Side-chain substitutions in a minibinder against a NUDIX hydrolase

The target is a NUDIX hydrolase from Rhodobacterales, or possibly one domain of it.

Target sequence: MQKRLPKTASCAEAEPKRQRQVAAVCYRNTRAGKKVLLVTSRDTGRWIVPKGWPIDGLDDPDAALQEAWEEAGVKSADVQTDPVGHFDYDKRLADGDVTPVQAQVYMAEVEGLADTYPEDHQRDREWFSQEEAAARVDEPELKAILRKL

Starting binder sequence: MSEEELTPWKLFLALGEELAKAVKDLSPEGYQILKKIYREYGRDLLKEFKKIKSPREKRIFAKIGVEGFRKLMEALAEEEKEKAAQ

Predicted structure:
Amino acid sequence: MQKRLPKTASCAEAEPKRQRQVAAVCYRNTRAGKKVLLVTSRDTGRWIVPKGWPIDGLDDPDAALQEAWEEAGVKSADVQTDPVGHFDYDKRLADGDVTPVQAQVYMAEVEGLADTYPEDHQRDREWFSQEEAAARVDEPELKAILRKL
Amino acid sequence: MSEEELTPWKLFLALGEELAKAVKDLSPEGYQILKKIYREYGRDLLKEFKKIKSPREKRIFAKIGVEGFRKLMEALAEEEKEKAAQ
Repeated sequence: MQKRLPKTASCAEAEPKRQRQVAAVCYRNTRAGKKVLLVTSRDTGRWIVPKGWPIDGLDDPDAALQEAWEEAGVKSADVQTDPVGHFDYDKRLADGDVTPVQAQVYMAEVEGLADTYPEDHQRDREWFSQEEAAARVDEPELKAILRKL
Repeated sequence: MSEEELTPWKLFLALGEELAKAVKDLSPEGYQILKKIYREYGRDLLKEFKKIKSPREKRIFAKIGVEGFRKLMEALAEEEKEKAAQ
């Protein structure tokens, strides 16, 4: 008899082999609708949202803000304490190994950006409409989140 | 007012501003070295910060912690620039 379920992984609480990350959907309201701040990945140049590993001493919403600061220069934002969703992706390590990751997504309404920030020499950042941001990112669940803002 | 502004996030942000200044002209390798120290320092500082009950003492502790971090980042960044010049 099979031990295997039809689906691979369930939500974050199950038995995920996926390592947990946090991510920030940084947005601003404009007359033309919401704009989303994306950054380029340092290793591939693809457009992504700020994300990274949990940080000791910070809860997950604040850890997501920390990544937004380091990667995108978000100096001030109003972050929601509950995640709005998550997305899965495979993170390629320097040695070529692939580590499966699930990122929890927190909405952060940007109130201020800095021109100088830790990774400003390593990454580009740009504002996109919701649909344009969804078109640029790779992950299906993230596309869905961006379209529903 | 000043008590309301001093949260763990704001403390980490203040440290991050000092990091950003220090790494401005460093190689990616130099950045990674300083970033690791930033994360460790921030974690340790937050651990002690959370133990303090007095809002006044929290503010003083944070100010001293950020000032010490700035000096540390400046010294480490100079060391990294000297290594790159050799």

All structures and binding effects described here come from computation, not experiment.

Trial 1 makes L13M in the binder's first helix, where Leu13 rests against the target's Trp69 and Lys75. Predicted binding is about the same. Met13 meets the same residues, suggesting that either hydrophobic side chain serves. The starting design remains the reference, against which substitutions are judged.

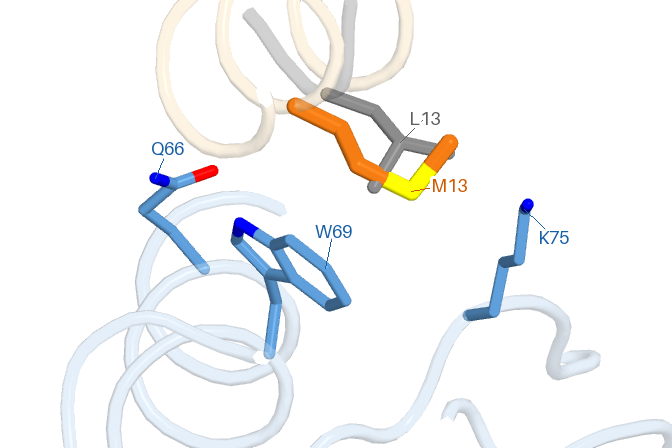
L13M beside target Gln66, Trp69 and Lys75, with the old side chain gray, the new one orange and target residues blue. Each close-up shows one of several predicted models, with close polar atoms joined by dashes; a bond that most other predictions lack is treated as absent in the text.

Trial 2 makes Y38H in the second helix, replacing a tyrosine that hydrogen-bonds to target Gln66. The model finds little difference. The shorter His38 only grazes Gln66 and Glu70, so the bond appears dispensable here. Tyr38 stays.

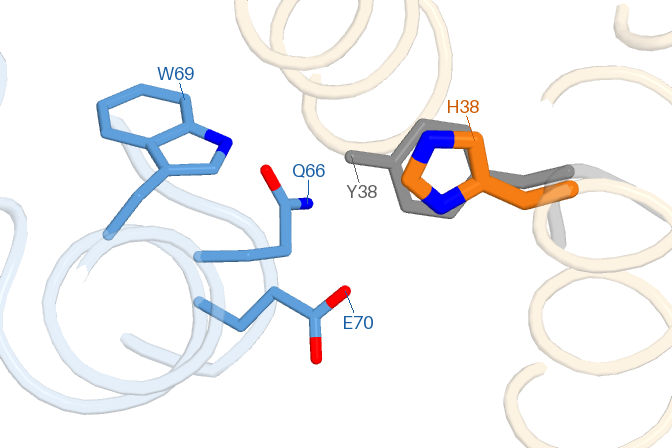
Y38H with target Gln66, Trp69 and Glu70.

In trial 3, E17Q neutralizes a first-helix glutamate that lies against target Trp69 and forms a salt bridge with Lys75. Predicted binding is essentially unchanged, and Glu17 stays. Gln17 retains the Trp69 contact without the bridge, which probably contributes little.

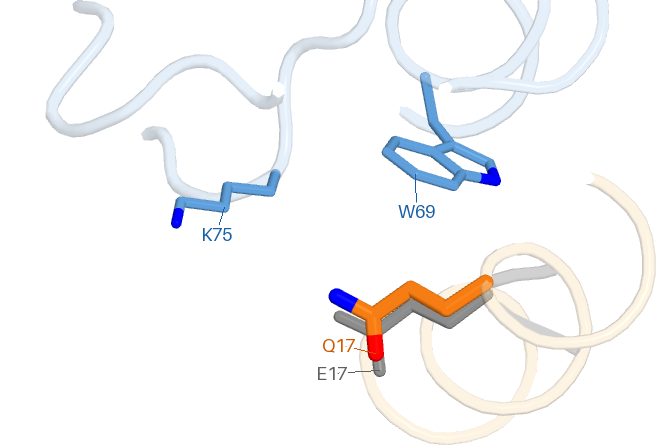
E17Q with target Trp69 and Lys75.

Trial 4 combines A20M, K35D and L46F. Ala20, in the first helix, fits against the target's Thr116, Tyr117 and Pro118. In the second helix, Lys35 pairs with target Glu70 and Glu119 while lying near the like-charged Arg42, and Leu46 contacts Gly57 and Leu58. The variant is predicted to bind far worse and is discarded. The model cannot place it reliably. Crowding by the larger side chains or repulsion of Asp35 could be responsible, but this trial cannot separate them.

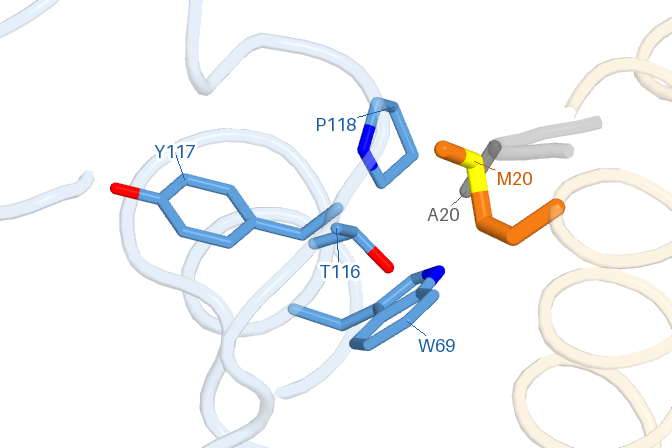
A20M with target Trp69, Thr116, Tyr117 and Pro118.

Trial 5, R39A, shortens a second-helix arginine that lies against target Ile55 and forms salt bridges with Glu67 and Glu70. This is a predicted loss, so Arg39 stays. Ala39 makes no lasting contact. The site probably needs both the reach and the positive charge of arginine.

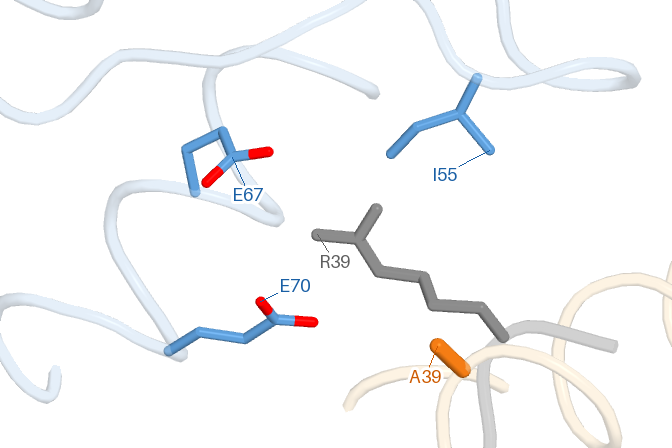
R39A with target Ile55, Glu67 and Glu70.

Trial 6 brings together F12S, A20D and K24S in the first helix. Phe12 nestles against target Ile55, Leu58 and Gln66, Ala20 meets the loop around Pro118, and Lys24 hydrogen-bonds with His121 through backbone atoms. By the model, the variant is much less likely to bind, and it is dropped. No dependable binding arrangement emerges. Losing the aromatic ring and pressing a charge against the loop are both plausible causes.

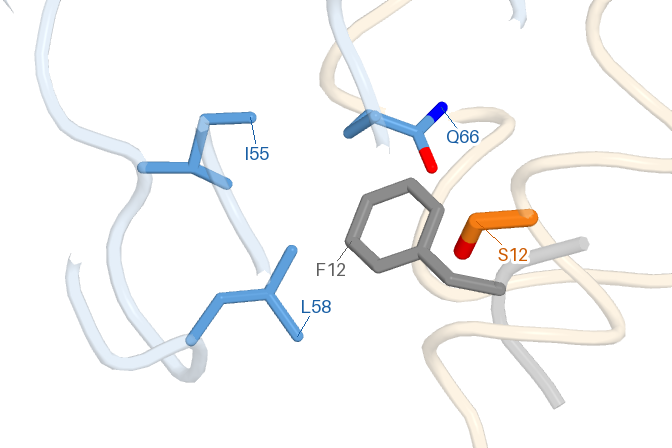
F12S overlaid on the reference's pose, with target Ile55, Leu58 and Gln66.

Trial 7 pairs A20D with Y38I, changing the alanine beside target Pro118 and the tyrosine bonded to Gln66. The result is a much poorer predicted binder and is set aside. Its position on the target is uncertain. Every variant enlarging residue 20 has fared badly, which hints at limited room, although each carries other substitutions.

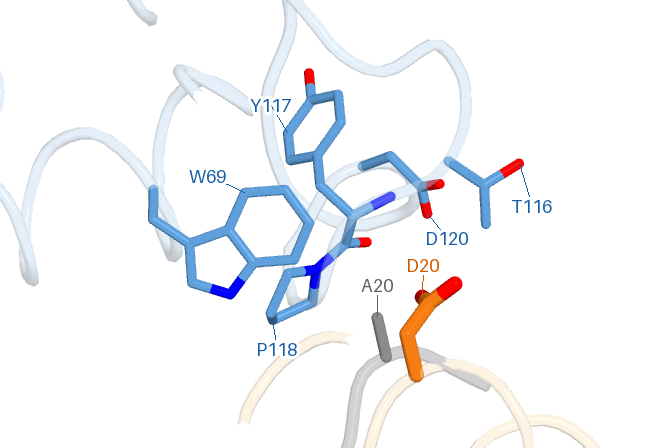
A20D with target Trp69, Thr116, Tyr117, Pro118 and Asp120.

Trial 8 makes W9F in the first helix, where Trp9 lies on target Leu65 and Gln66. The variant is predicted to bind better and becomes the reference. Phe9 keeps these contacts and adds Trp69, although binder Arg39 loses its contact with Ile55 in this model. The smaller ring may settle more snugly against the target helix.

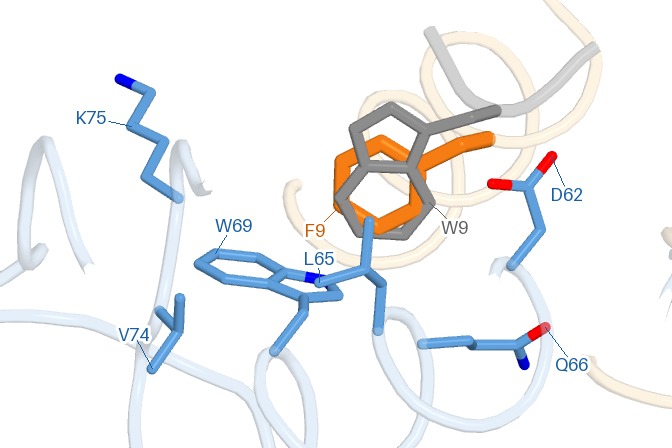
W9F with target Asp62, Leu65, Gln66, Trp69, Val74 and Lys75.

In trial 9, Q32D replaces a second-helix glutamine that only brushes target Arg42. The outcome is a predicted gain, and Asp32 joins the reference. It forms a salt bridge with Arg42, so the likely benefit is the conversion of a marginal contact into a complementary charge pair.

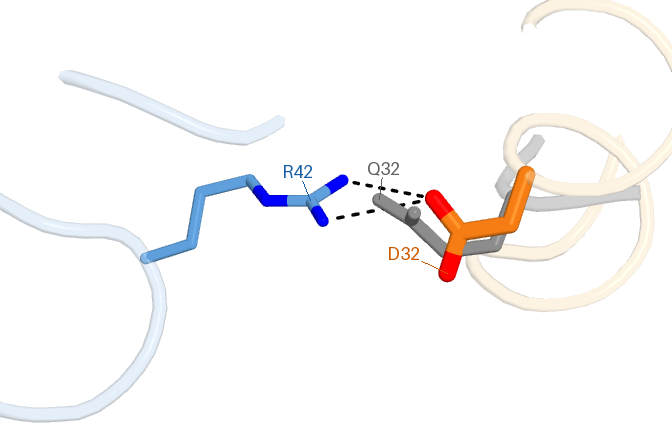
Q32D with target Arg42.

Trial 10, F12Y, adds a hydroxyl to the binder ring that contacts target Ile55, Leu58 and Gln66. Predicted binding holds about level, and the reference keeps Phe12. Tyr12 touches the same residues, suggesting that the ring does the work and the hydroxyl is simply tolerated.

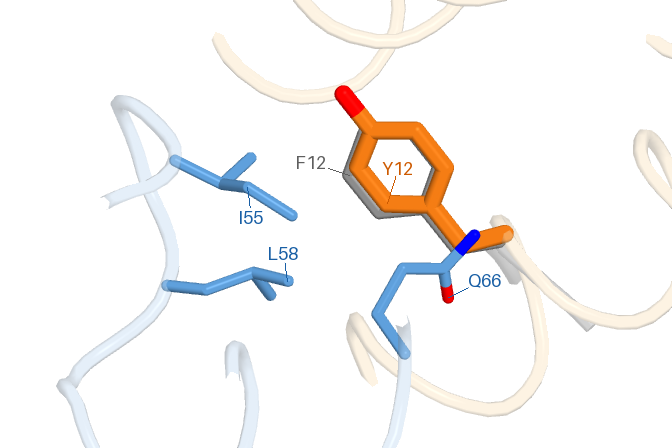
F12Y with target Ile55, Leu58 and Gln66.

Trial 11 makes Y31H in the second helix. Tyr31 lies against target Pro118, Glu119 and Gln122 and hydrogen-bonds to Glu119. The variant is predicted to bind more weakly, so Tyr31 stays. His31 still touches Glu119 and Gln122 but loses Pro118 and the hydrogen bond. Its smaller ring apparently cannot cover this loop as fully.

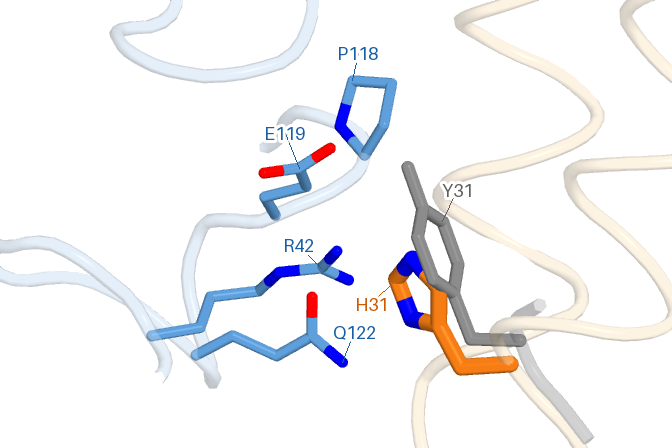
Y31H with target Arg42, Pro118, Glu119 and Gln122.

Trial 12 combines P8I, K24Q and R39D. In the reference, binder Pro8 contacts target Leu58, Lys24 just reaches His121, and Arg39 pairs with Glu67 and Glu70 and is again modelled against Ile55. This is a large predicted loss, and none of the substitutions is kept. The model finds no convincing complex. An aspartate facing glutamates is a likely cause, consistent with R39A, though the other substitutions may contribute.

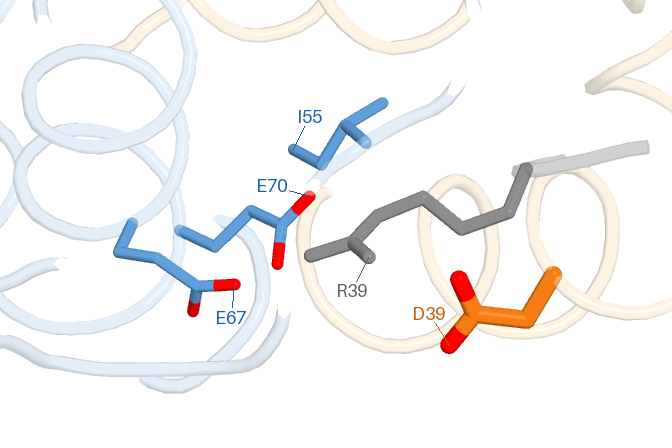
R39D overlaid on the reference's pose, with target Ile55, Glu67 and Glu70.

Trial 13, G16D, adds a side chain to a first-helix glycine that makes only glancing contact with target Trp69 and Pro118. The variant is predicted to bind much more weakly and is discarded. Asp16 hydrogen-bonds to Gln66 and Trp69 and presses against Trp69, but it also sits close to Glu70. Repulsion between the carboxylates probably outweighs the new bonds.

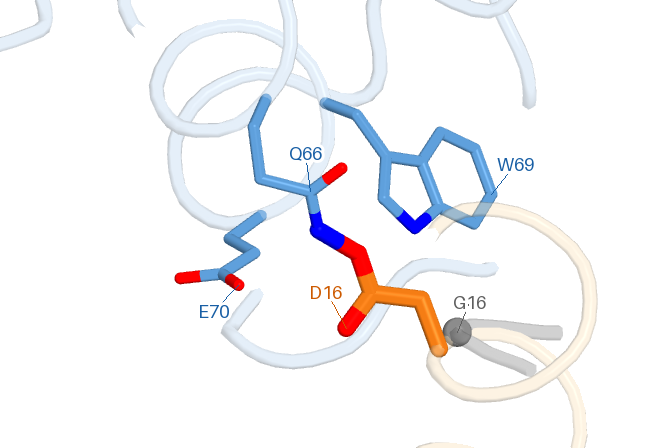
G16D with target Gln66, Trp69 and Glu70.

Trial 14 makes K35D alone, reversing the charge of the binder lysine that bridges target Glu70 and Glu119. The model rates this variant far less likely to bind, so Lys35 stays. No reliable placement is found, presumably because attraction to the glutamates has become repulsion. This substitution could by itself account for trial 4, leaving the effects of A20M and L46F unknown.

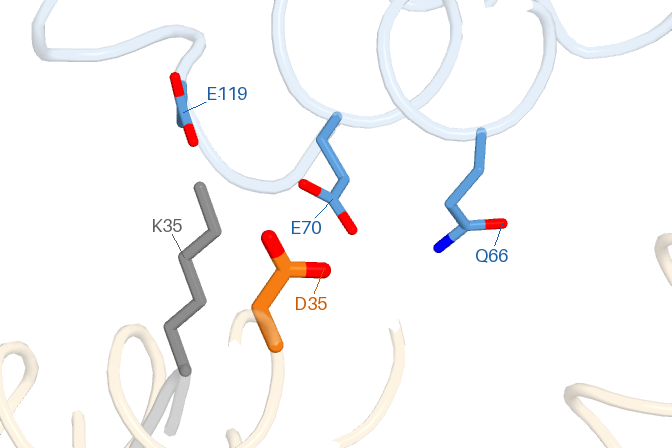
K35D overlaid on the reference's pose, with target Gln66, Glu70 and Glu119.

Trial 15 combines L13F and P28R. In the reference, Leu13 contacts target Trp69, while Pro28, in the second helix, scarcely reaches Gln122. The variant is a better predicted binder and becomes the reference. Phe13 rests on Trp69 and Lys75. Arg28 forms a salt bridge with target Asp43, lies along Arg42 despite their like charges, and hydrogen-bonds to its backbone. Meanwhile, binder Phe12 loses contact with Leu58. The broader ring, the new polar contacts or both may explain the gain.

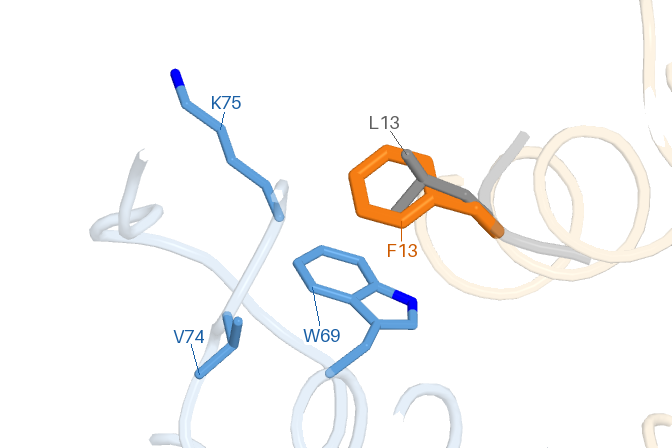
L13F with target Trp69, Val74 and Lys75.

In trial 16, F12I replaces the binder ring that now touches target Ile55 and Gln66. The variant is predicted to bind far worse, and Phe12 stays. The model cannot settle on a bound position. Since tyrosine is tolerated, the site seems to need a flat aromatic ring, and a shorter, branched side chain is not enough even though it is hydrophobic.

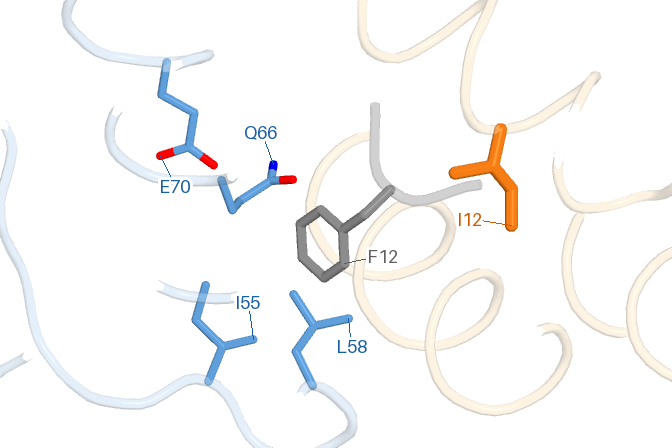
F12I overlaid on the reference's pose, with target Ile55, Leu58, Gln66 and Glu70.

Trial 17 combines F12Y, G16S and R70K. Phe12 contacts target Ile55 and Gln66, Gly16 skims Trp69 and Pro118, and the binder's own Arg70, in its third helix, has no persistent target contact. The variant is predicted to bind more tightly and becomes the reference. Tyr12 regains Leu58, Ser16 hydrogen-bonds to Gln66 and Trp69, and Lys70 still makes no lasting contact. Binder Glu17 no longer rests on Trp69. Serine bonds to the same partners as aspartate did without bringing a negative charge near target Glu70. That is a plausible source of the gain, especially as F12Y alone made little difference earlier, but G16S is not isolated.

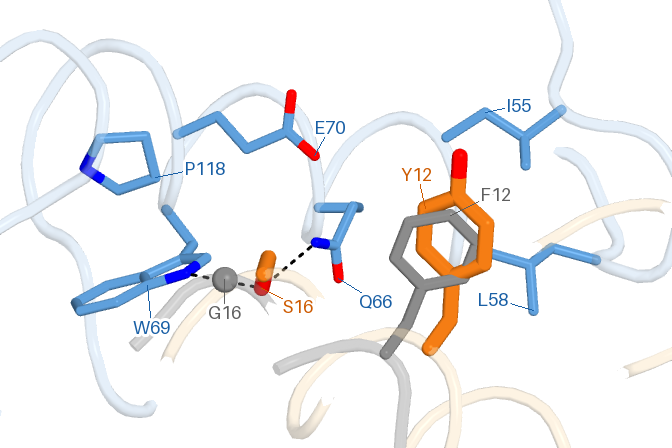
F12Y and G16S with target Ile55, Leu58, Gln66, Trp69, Glu70 and Pro118.

Trial 18 pairs K24F with R43F. Binder Lys24 lightly touches target His121, and binder Arg43, in the second helix, lies against Asp56. The outcome is a large predicted loss, and neither substitution is kept. The variant has no well-defined position on the target. Phenylalanine may suit these polar neighbors poorly, but the contacts do not show which substitution matters.

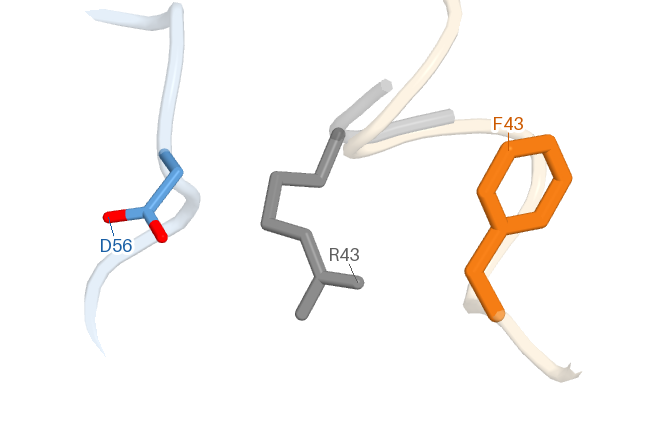
R43F overlaid on the reference's pose, with target Asp56.

The best design is the reference from trial 17, carrying W9F, F12Y, L13F, G16S, P28R, Q32D and R70K. It is predicted to bind far better than the starting design, and its interface is modelled with confidence.

Final binder sequence: MSEEELTPFKLYFALSEELAKAVKDLSREGYDILKKIYREYGRDLLKEFKKIKSPREKRIFAKIGVEGFKKLMEALAEEEKEKAAQ

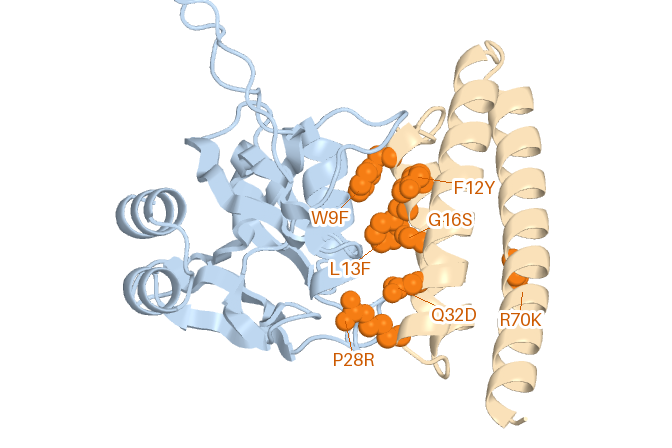
The final complex, with the target pale blue, the binder pale orange and the side chains that differ from the start shown as orange spheres.

On the binder's first helix, the predictions favor aromatic side chains: Phe9 against target Asp62, Leu65 and Gln66, and phenylalanine or tyrosine at 12 against Ile55, Leu58 and Gln66. Position 13, on Trp69 and Lys75, accepts several hydrophobic residues. A small, uncharged hydrogen-bonding residue appears to suit 16, and alanine remains the cautious choice at 20, beside Tyr117 and Pro118.

On the second helix, the predictions favor matching the target's charges, with Lys35 and Arg39 facing Glu67, Glu70 and Glu119, and Asp32 facing Arg42. Tyr31 covers the loop around Pro118. Arg28 adds a bridge to target Asp43, though its benefit is not separated from that of Phe13. Binder Arg43, Leu46 and Lys50 line the target loop from Asp56 to Leu58, with their individual importance unresolved.

The predictions argue against aspartate at 16 or 35, and probably at 39, all close to target Glu70. They also disfavor giving up the aromatic ring at 12 or shortening Tyr31 or Arg39.